The target is heat shock protein HSP20 from Syntrophoarchaeum.

Target sequence: MVDLPEEVFTTPPRDPIVDLFLADGEIHVTCELLGVDEESIHVCVKERTLVIHATGGMDIHTREIWLPVPVETDEIKKHYKNGVLEIILKQRSS

Starting nanobody, numbered sequentially along the chain: QVQLQESGGGLVQPGGSLRLSCAASGSRFSYKIMGWYRQDPGKGRELVALIQDPNIIMYAGSVKGRFTISRDNAKNTVYLEMSSLKPEDTAVYYCNATIYLSPPDYPDFWGQGTQVTVSS

Folding the sequences together gives this model.
């Protein structure tokens, strides 16, 4: 990752820190997502990719996260509080 | 041709620590995902930890908080720091790496495995 000096450029959006863990048939996702409008947060899964999209002011935040297991795409729980987005995905039954 | 060279396995007591390393060598490729799986006899391989460049880290729930994955992109090396080891962590640990080739073709490669044994 390349850091740019702030005094030379406008501050670019930075990639958020994303942690995932798999437990009890669920994937628990925690994503640091500062400076966004909560109402702008959209989460979906397309094939094996979790997509997070959000905006705040003029900034656009998009993250694509590969999932090691297939998940149910129509059962996504999300909760945003204090700059942290929490997502729960259910692993698809075989 | 990519080759993965694992090191750091061994015998430890419960509560102990180990650090696994896996260095990727061969052709110049961009590595998309690197990480670790483990396998008990008679079971399939299970995920332990993966790191997607740059800032996406995945853990199995059973190891979260005890294991830490990290990556040195300059050396194409992934590390697994294991602490608070339990007998249930006993397994062969396999390094796995996925390279960028051409979407949707992202082939992966496996190391030969390193044994971790946790016993009192």
């Amino acid at each position: 990752m390349v850091d740019l000096p702030e005094e030379v450029f406008t501050t670019p959006p930075r990639d958020p820190i994303v942690d995932l863990f798999l437990a009890d048939g669920e994937i628990h996702v925690t994503c640091e997502l500062l400076g966004v409008d909560e109402e702008s947060i959209h989460v979906c899964v397309k094939e094996r990719t979790l997509v997070i999209h959000a905006t705040g002011g003029m900034d656009i935040h998009t993250r694509e996260i590969w999932l090691p297991v297939p998940v149910e795409t129509d059962e996504i729980k999300k909760h945003y509080k204090n700059g942290v987005l929490e997502i729960i995905l259910k692993q698809r039954s075989s | 041709q990519v080759q993965l060279q694992e090191s750091g396995g061994g015998l430890v007591q419960p509560g102990g620590s180990l650090r696994l390393s896996c260095a990727a060598s061969g052709s110049r490729f961009s590595y998309k995902i690197m990480g670790w799986y483990r396998q008990d006899p008679g079971k399939g391989r299970e995920l332990v930890a993966l790191i997607q460049d740059p800032n996406i880290i995945m853990y199995a729930g059973s190891v979260k908080g005890r294991f830490t994955i990290s990556r040195d992109n300059a050396k194409n090396t992934v590390y697994l720091e294991m602490s608070s080891l339990k007998p249930e962590d006993t397994a062969v640990y396999y390094c796995n790496a996925t390279i960028y080739l051409s979407p949707p073709d992202y082939p992966d490669f496996w190391g030969q495995g390193t044994q971790v044994t946790v016993s009192s």

All structures and binding effects here are computed rather than measured, and may be mistaken.

Step 1. Binder P104, in CDR3, has no lasting contact with the target. What does P104L do?

Result: Predicted affinity increases greatly, and this becomes the current lead. L104 rests against target E47, and binder M58 gains contact with target I27. Leucine's longer reach or freer backbone may help the loop settle.

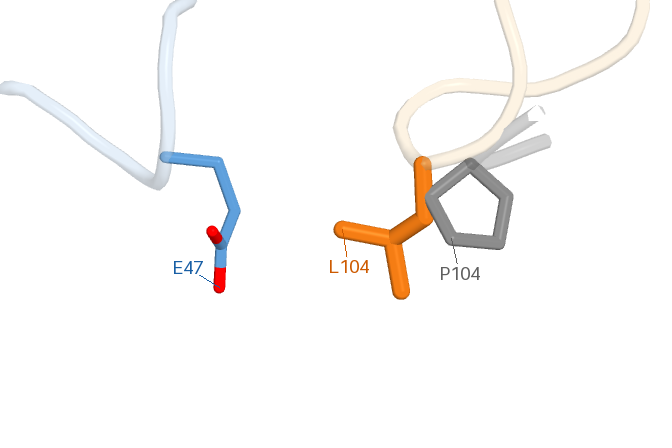
P104L near target E47, with the old binder laid onto the new pose (old side chain gray, new orange, target blue). In every panel, a dashed line is a polar contact in that particular model; the text follows the consensus of the predictions, so the two can differ.

Step 2. Binder Y106, in CDR3, lies against target R48 and W66. How does Y106L fare?

Result: It is a poorer predicted binder. Leucine holds neither contact, suggesting that this surface needs a broad aromatic ring.

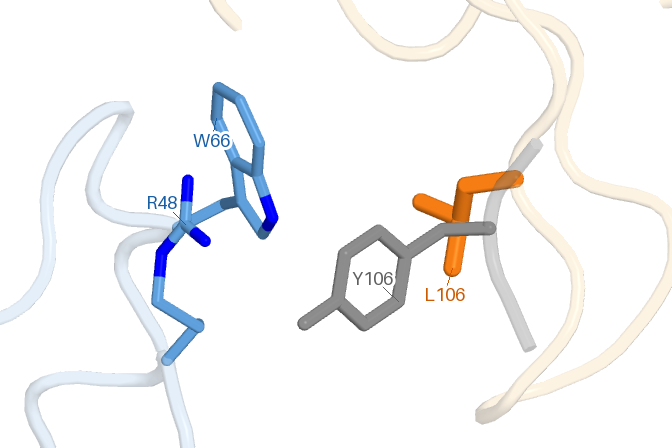
Y106L beside target R48 and W66.

Step 3. Binder L50, in CDR2, touches target P68, while in CDR3 Y100 has no regular partner and L104 meets target E47. What follows from L50E/Y100F/L104T?

Result: Computed binding goes down sharply, and no reliable complex emerges. A charge beside nonpolar P68 could be costly, but the mutations cannot be separated.

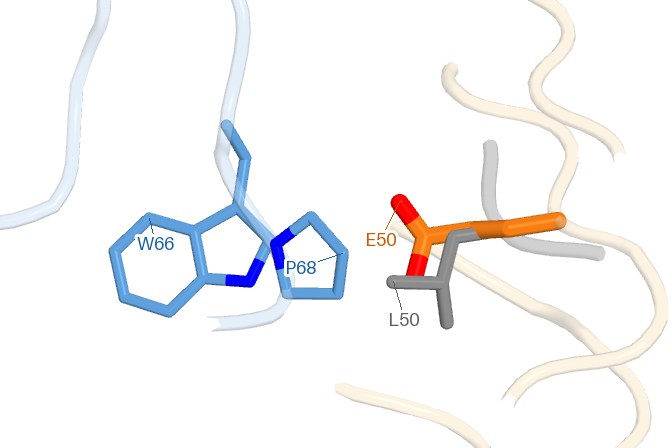
L50E near target W66 and P68.

Step 4. Binder Q52, in CDR2, touches target W66 and hydrogen-bonds to its backbone. What about Q52V?

Result: This is expected to be a much weaker binder, and its placement is uncertain. A branched, nonpolar side chain may fit poorly beside the target's polar backbone.

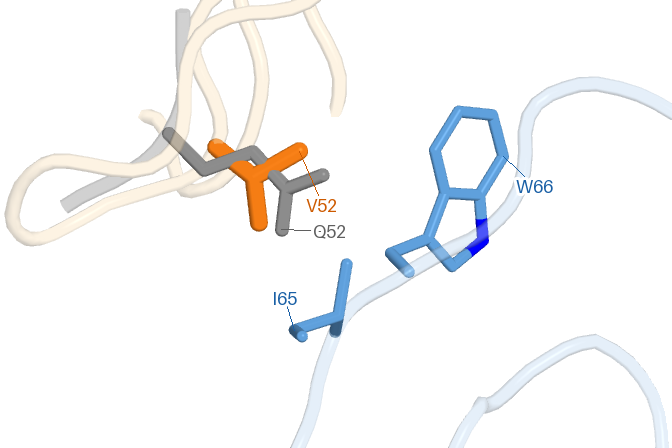
Q52V laid onto the earlier pose, with target I65 and W66.

Step 5. Binder I33, in CDR1, touches target W66. In CDR2, I56 sits against target V18 and I65, and Y59 pairs its backbone with target L20 and L22. How does I33Y/I56E/Y59W compare?

Result: Predicted affinity decreases steeply, leaving no dependable pose. Burying glutamate among hydrophobic residues is one plausible cause, and crowding by the larger rings is another.

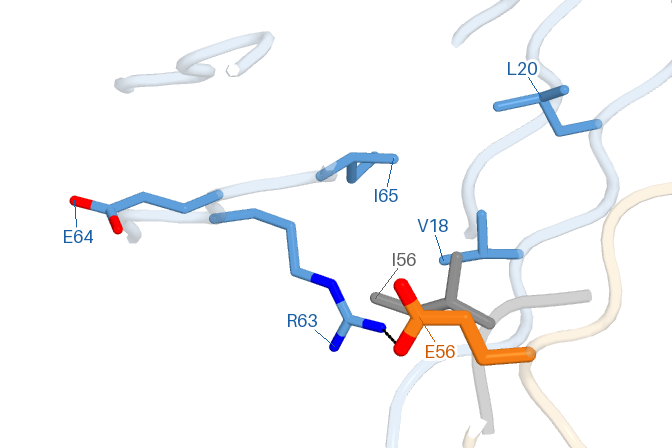
I56E among target V18, L20, R63 and I65.

Step 6. Binder L50 contacts target P68, L104 contacts target E47, and Y106 contacts target R48 and W66. What does L50Y/L104D/Y106R do?

Result: It makes a far poorer predicted binder, although Y50 adds a hydrogen bond to the backbone of W66 and binder Q52 and M58 gain contacts. D104 puts negative charge near E47, and R106 only grazes target T49 and W66. Repulsion and the lost ring probably outweigh the gains.

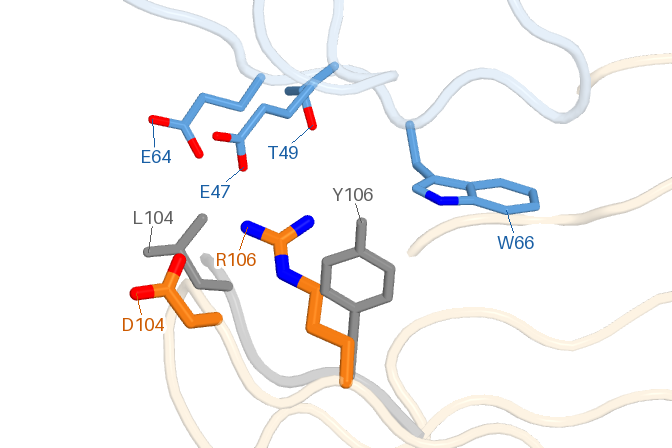
Y106R and L104D near target E47, T49 and W66, with the old binder laid onto the new pose.

Step 7. Binder I57, in CDR2, forms backbone hydrogen bonds with V18 and L20 of a target strand. What happens with I57R?

Result: Computed binding goes up, and R57 joins L104 in the current lead. The backbone pairing survives, arginine forms a salt bridge with target D19, and binder Y59 now touches target F21. The added charge pair is the likely benefit.

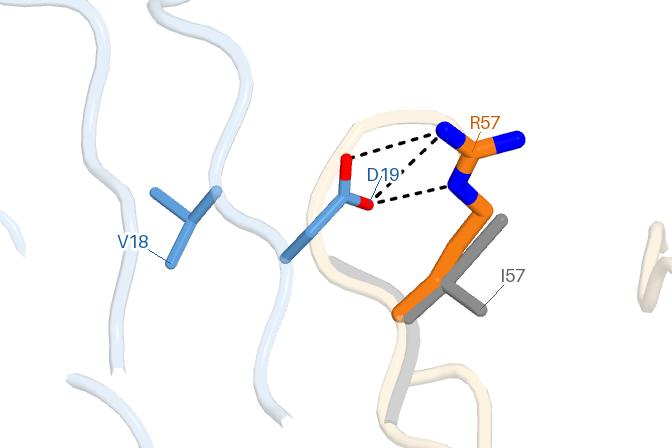
I57R beside target V18 and D19.

Step 8. In CDR2, L50 touches target P68, N55 hydrogen-bonds to the backbones of target D15 and V18, and M58 covers target L20, L22 and P68. How does L50G/N55R/M58W fare?

Result: Predicted affinity decreases. G50 loses P68, while W58 keeps methionine's partners. R55 retains the hydrogen bonds and lies along target D15, P16 and I17, but approaches the target's positive R14. Lost packing or repulsion could each contribute.

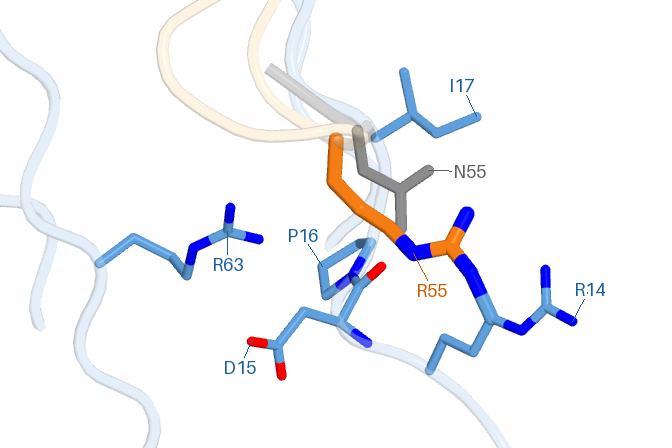
N55R near target R14, D15, P16 and I17.

Step 9. Binder I56 nestles against target V18, R63 and I65. What is the effect of I56R?

Result: A much weaker binder is expected, with no trustworthy pose. Arginine probably suits neither the hydrophobic pair nor the like charge of R63.

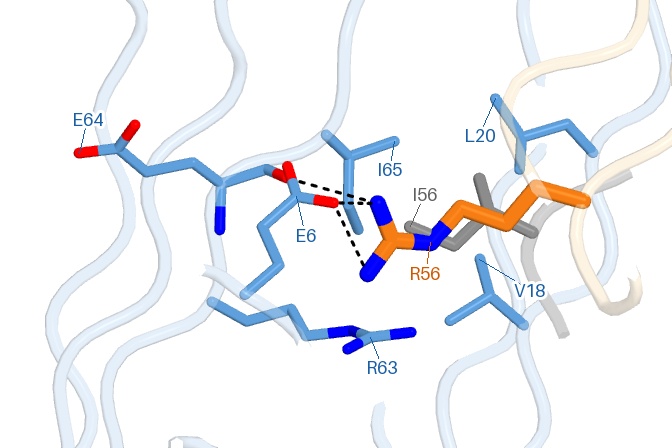
I56R among target V18, L20, R63 and I65.

Step 10. Binder M58 spans target L20, L22 and P68. What does M58L change?

Result: Computed binding holds about level, so the current lead stays. Leucine keeps L20 and P68, though both it and binder L47 lose L22. Covering those two nonpolar residues appears sufficient.

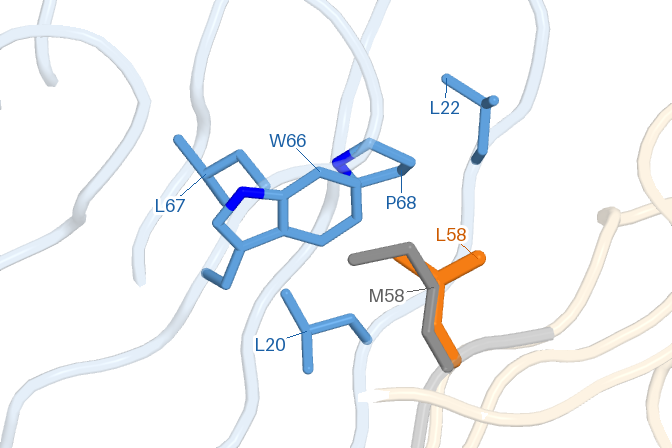
M58L with target L20, L22 and P68.

Step 11. Binder L50 leans on P68 in a target loop. How does L50I compare?

Result: Predicted affinity is essentially unchanged, and the mutation is not kept. Isoleucine still reaches P68, so either branching pattern seems acceptable.

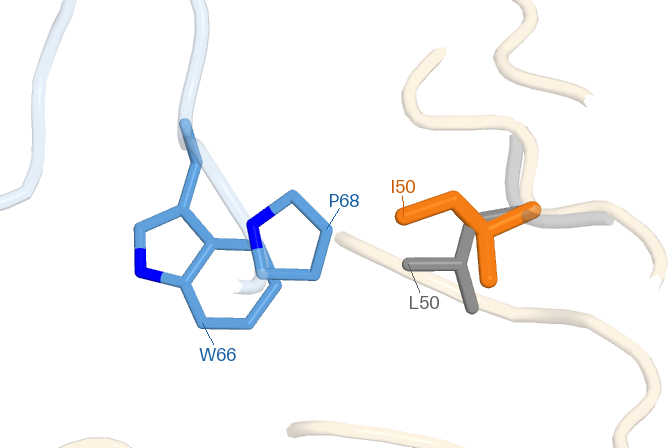
L50I near target W66 and P68.

Step 12. In the current lead, Q52 touches target I65 and W66 and hydrogen-bonds to the latter's backbone. What about Q52D?

Result: It is a comparable predicted binder, and Q52 stays. Aspartate only brushes W66, binder L50 loses target P68, and binder M58 gains W66. The hydrogen bond looks dispensable, so its loss alone is unlikely to explain step 4.

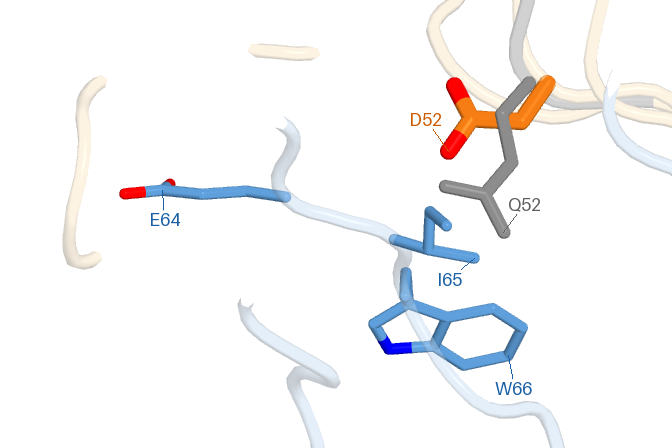
Q52D beside target E64, I65 and W66.

Step 13. Binder I33 rests on target W66. What follows from I33V?

Result: Computed binding hardly moves, and I33 is retained. The shorter valine only skims W66, suggesting that this contact contributes little.

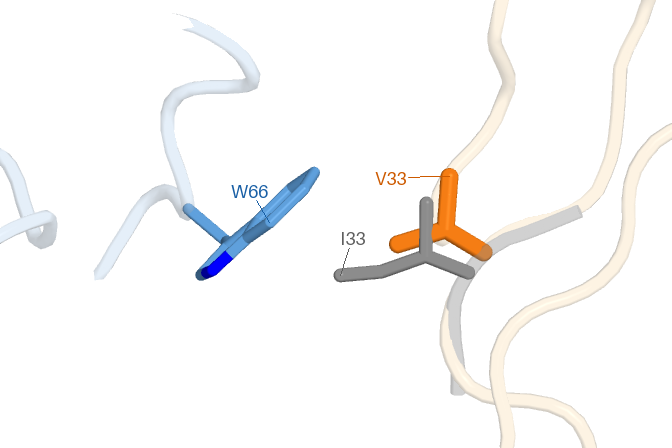
I33V beside target W66.

Step 14. Binder Y106 contacts target R48 and W66. What happens when Y106F removes its hydroxyl?

Result: The variant is expected to bind about as well, leaving the current lead in place. Phenylalanine keeps W66 but loses R48. Together with step 2, this points to the ring against W66 as the useful feature.

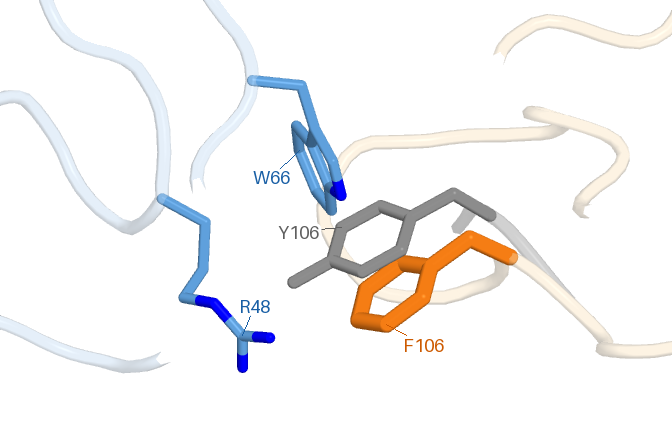
Y106F with target R48 and W66.

Step 15. Binder N55 bonds to target D15 and V18, I56 touches target V18, R63 and I65, and Y59 pairs with target L20 and L22 while touching F21. What does N55S/I56A/Y59Q do?

Result: Predicted affinity decreases greatly, although the backbone pairing persists. S55 trades its bond to D15 for one to R63, A56 reaches only I65, and Q59 keeps tyrosine's contacts. Lost hydrophobic bulk at 56 is a plausible cause, but is not tested alone.

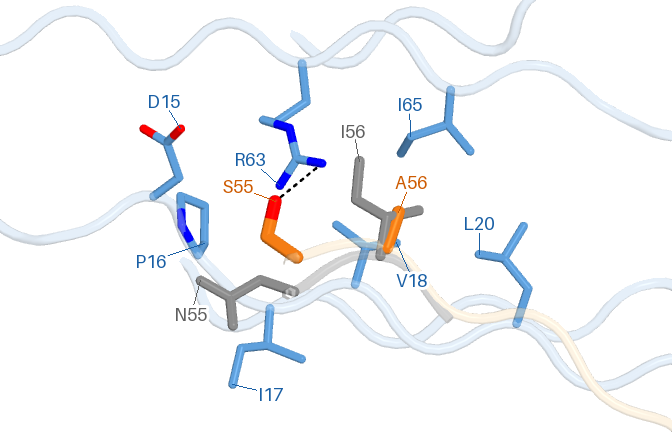
N55S and I56A near target D15, V18, R63 and I65.

Step 16. Binder Q52 meets target I65 and W66, bonding to the backbone of W66. How does Q52E fare?

Result: Computed binding is about the same, and the mutation is set aside. Glutamate keeps both interactions with W66, probably because it closely matches glutamine's shape.

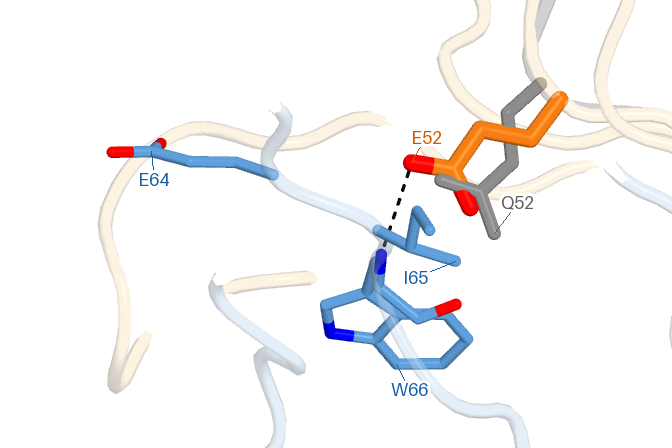
Q52E beside target E64, I65 and W66.

Step 17. Binder R57 pairs with the backbone of target V18 and L20 and forms a salt bridge with D19. What is the effect of R57M?

Result: The variant is a poorer predicted binder. The backbone bonds remain and binder P54 gains contact with target D15, but the salt bridge disappears. As in step 7, positive charge appears to help here.

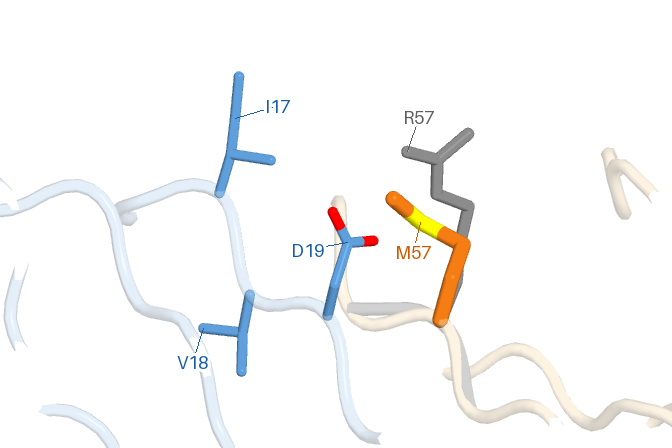
R57M near target I17, V18 and D19.

Step 18. Binder M58 touches target L20, L22 and P68, while T98 and Y100 in CDR3 have no consistent target contact. What does M58L/T98V/Y100P do?

Result: It is expected to be a stronger binder, and all three mutations enter the current lead. V98 settles against target W66, P100 grazes it, and binder L58 and L47 lose L22. Since M58L alone is neutral, the gain probably involves the CDR3 pair, through added nonpolar contact or a stiffer loop.

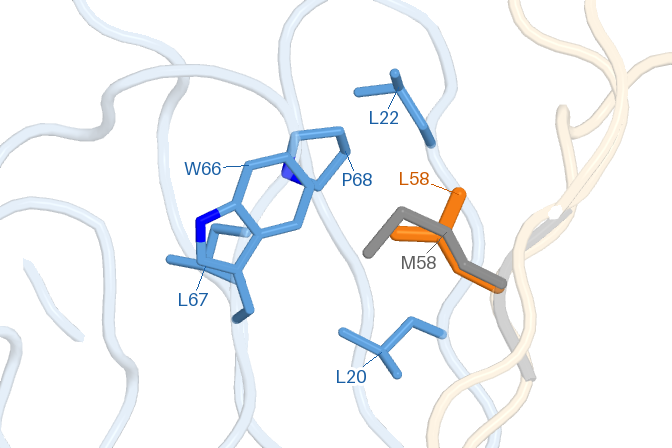
M58L among target L20, L22, W66 and P68.

Step 19. Binder Y31 in CDR1 and I99 and D105 in CDR3 make no sustained contact with the target. How does Y31K/I99L/D105P compare?

Result: Predicted affinity stays about level, and none of the mutations is kept. The new residues also lack steady partners. Binder P103 loses target E47 and binder Y106 loses target R48, so those contacts seem to matter little.

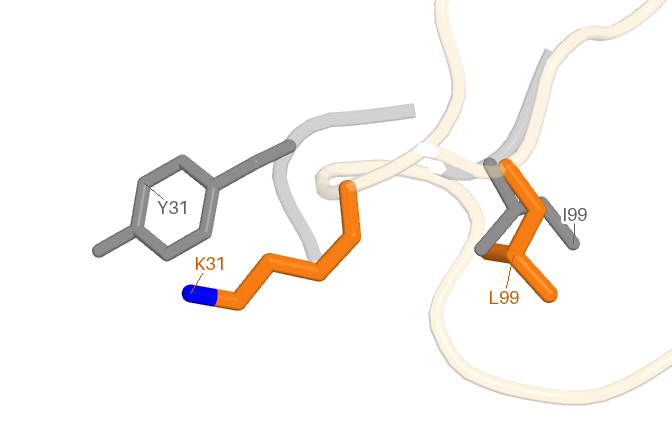
Y31K and I99L, with no target residue close enough to draw.

The best design overall carries I57R/M58L/T98V/Y100P/P104L and is a far better predicted binder than the starting nanobody.

Final sequence: QVQLQESGGGLVQPGGSLRLSCAASGSRFSYKIMGWYRQDPGKGRELVALIQDPNIRLYAGSVKGRFTISRDNAKNTVYLEMSSLKPEDTAVYYCNAVIPLSPLDYPDFWGQGTQVTVSS

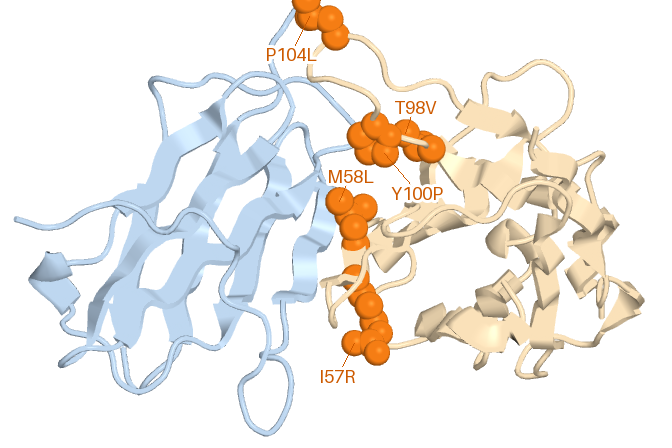
The final complex, with the target pale blue, the binder pale orange and side chains that differ from the start as orange spheres.

The predictions favor a binder whose residues 55, 57, 59 and 61 pair backbone to backbone with the target strand from V18 to L22. Along this stretch, they favor a hydrophobic isoleucine at binder 56 against target V18, R63 and I65, and leucine or methionine at binder 58 over target L20 and P68. Arginine is preferred at binder 57, probably for its charge near target D19, although that salt bridge is not seen in the final model.

Around target W66 and P68, the favored binder has an aromatic ring at 106, leucine or isoleucine at 50, and a polar glutamine, glutamate or aspartate at 52. Its CDR3 also carries V98 together with P100, and L104 against target E47.

On the binder, the predictions argue against arginine at 56, valine at 52 and leucine at 106. Less certainly, because these mutations come only in combinations, they also disfavor shrinking 50 or 56, placing acids at 50, 56 or 104, and bringing positive charge near target R14.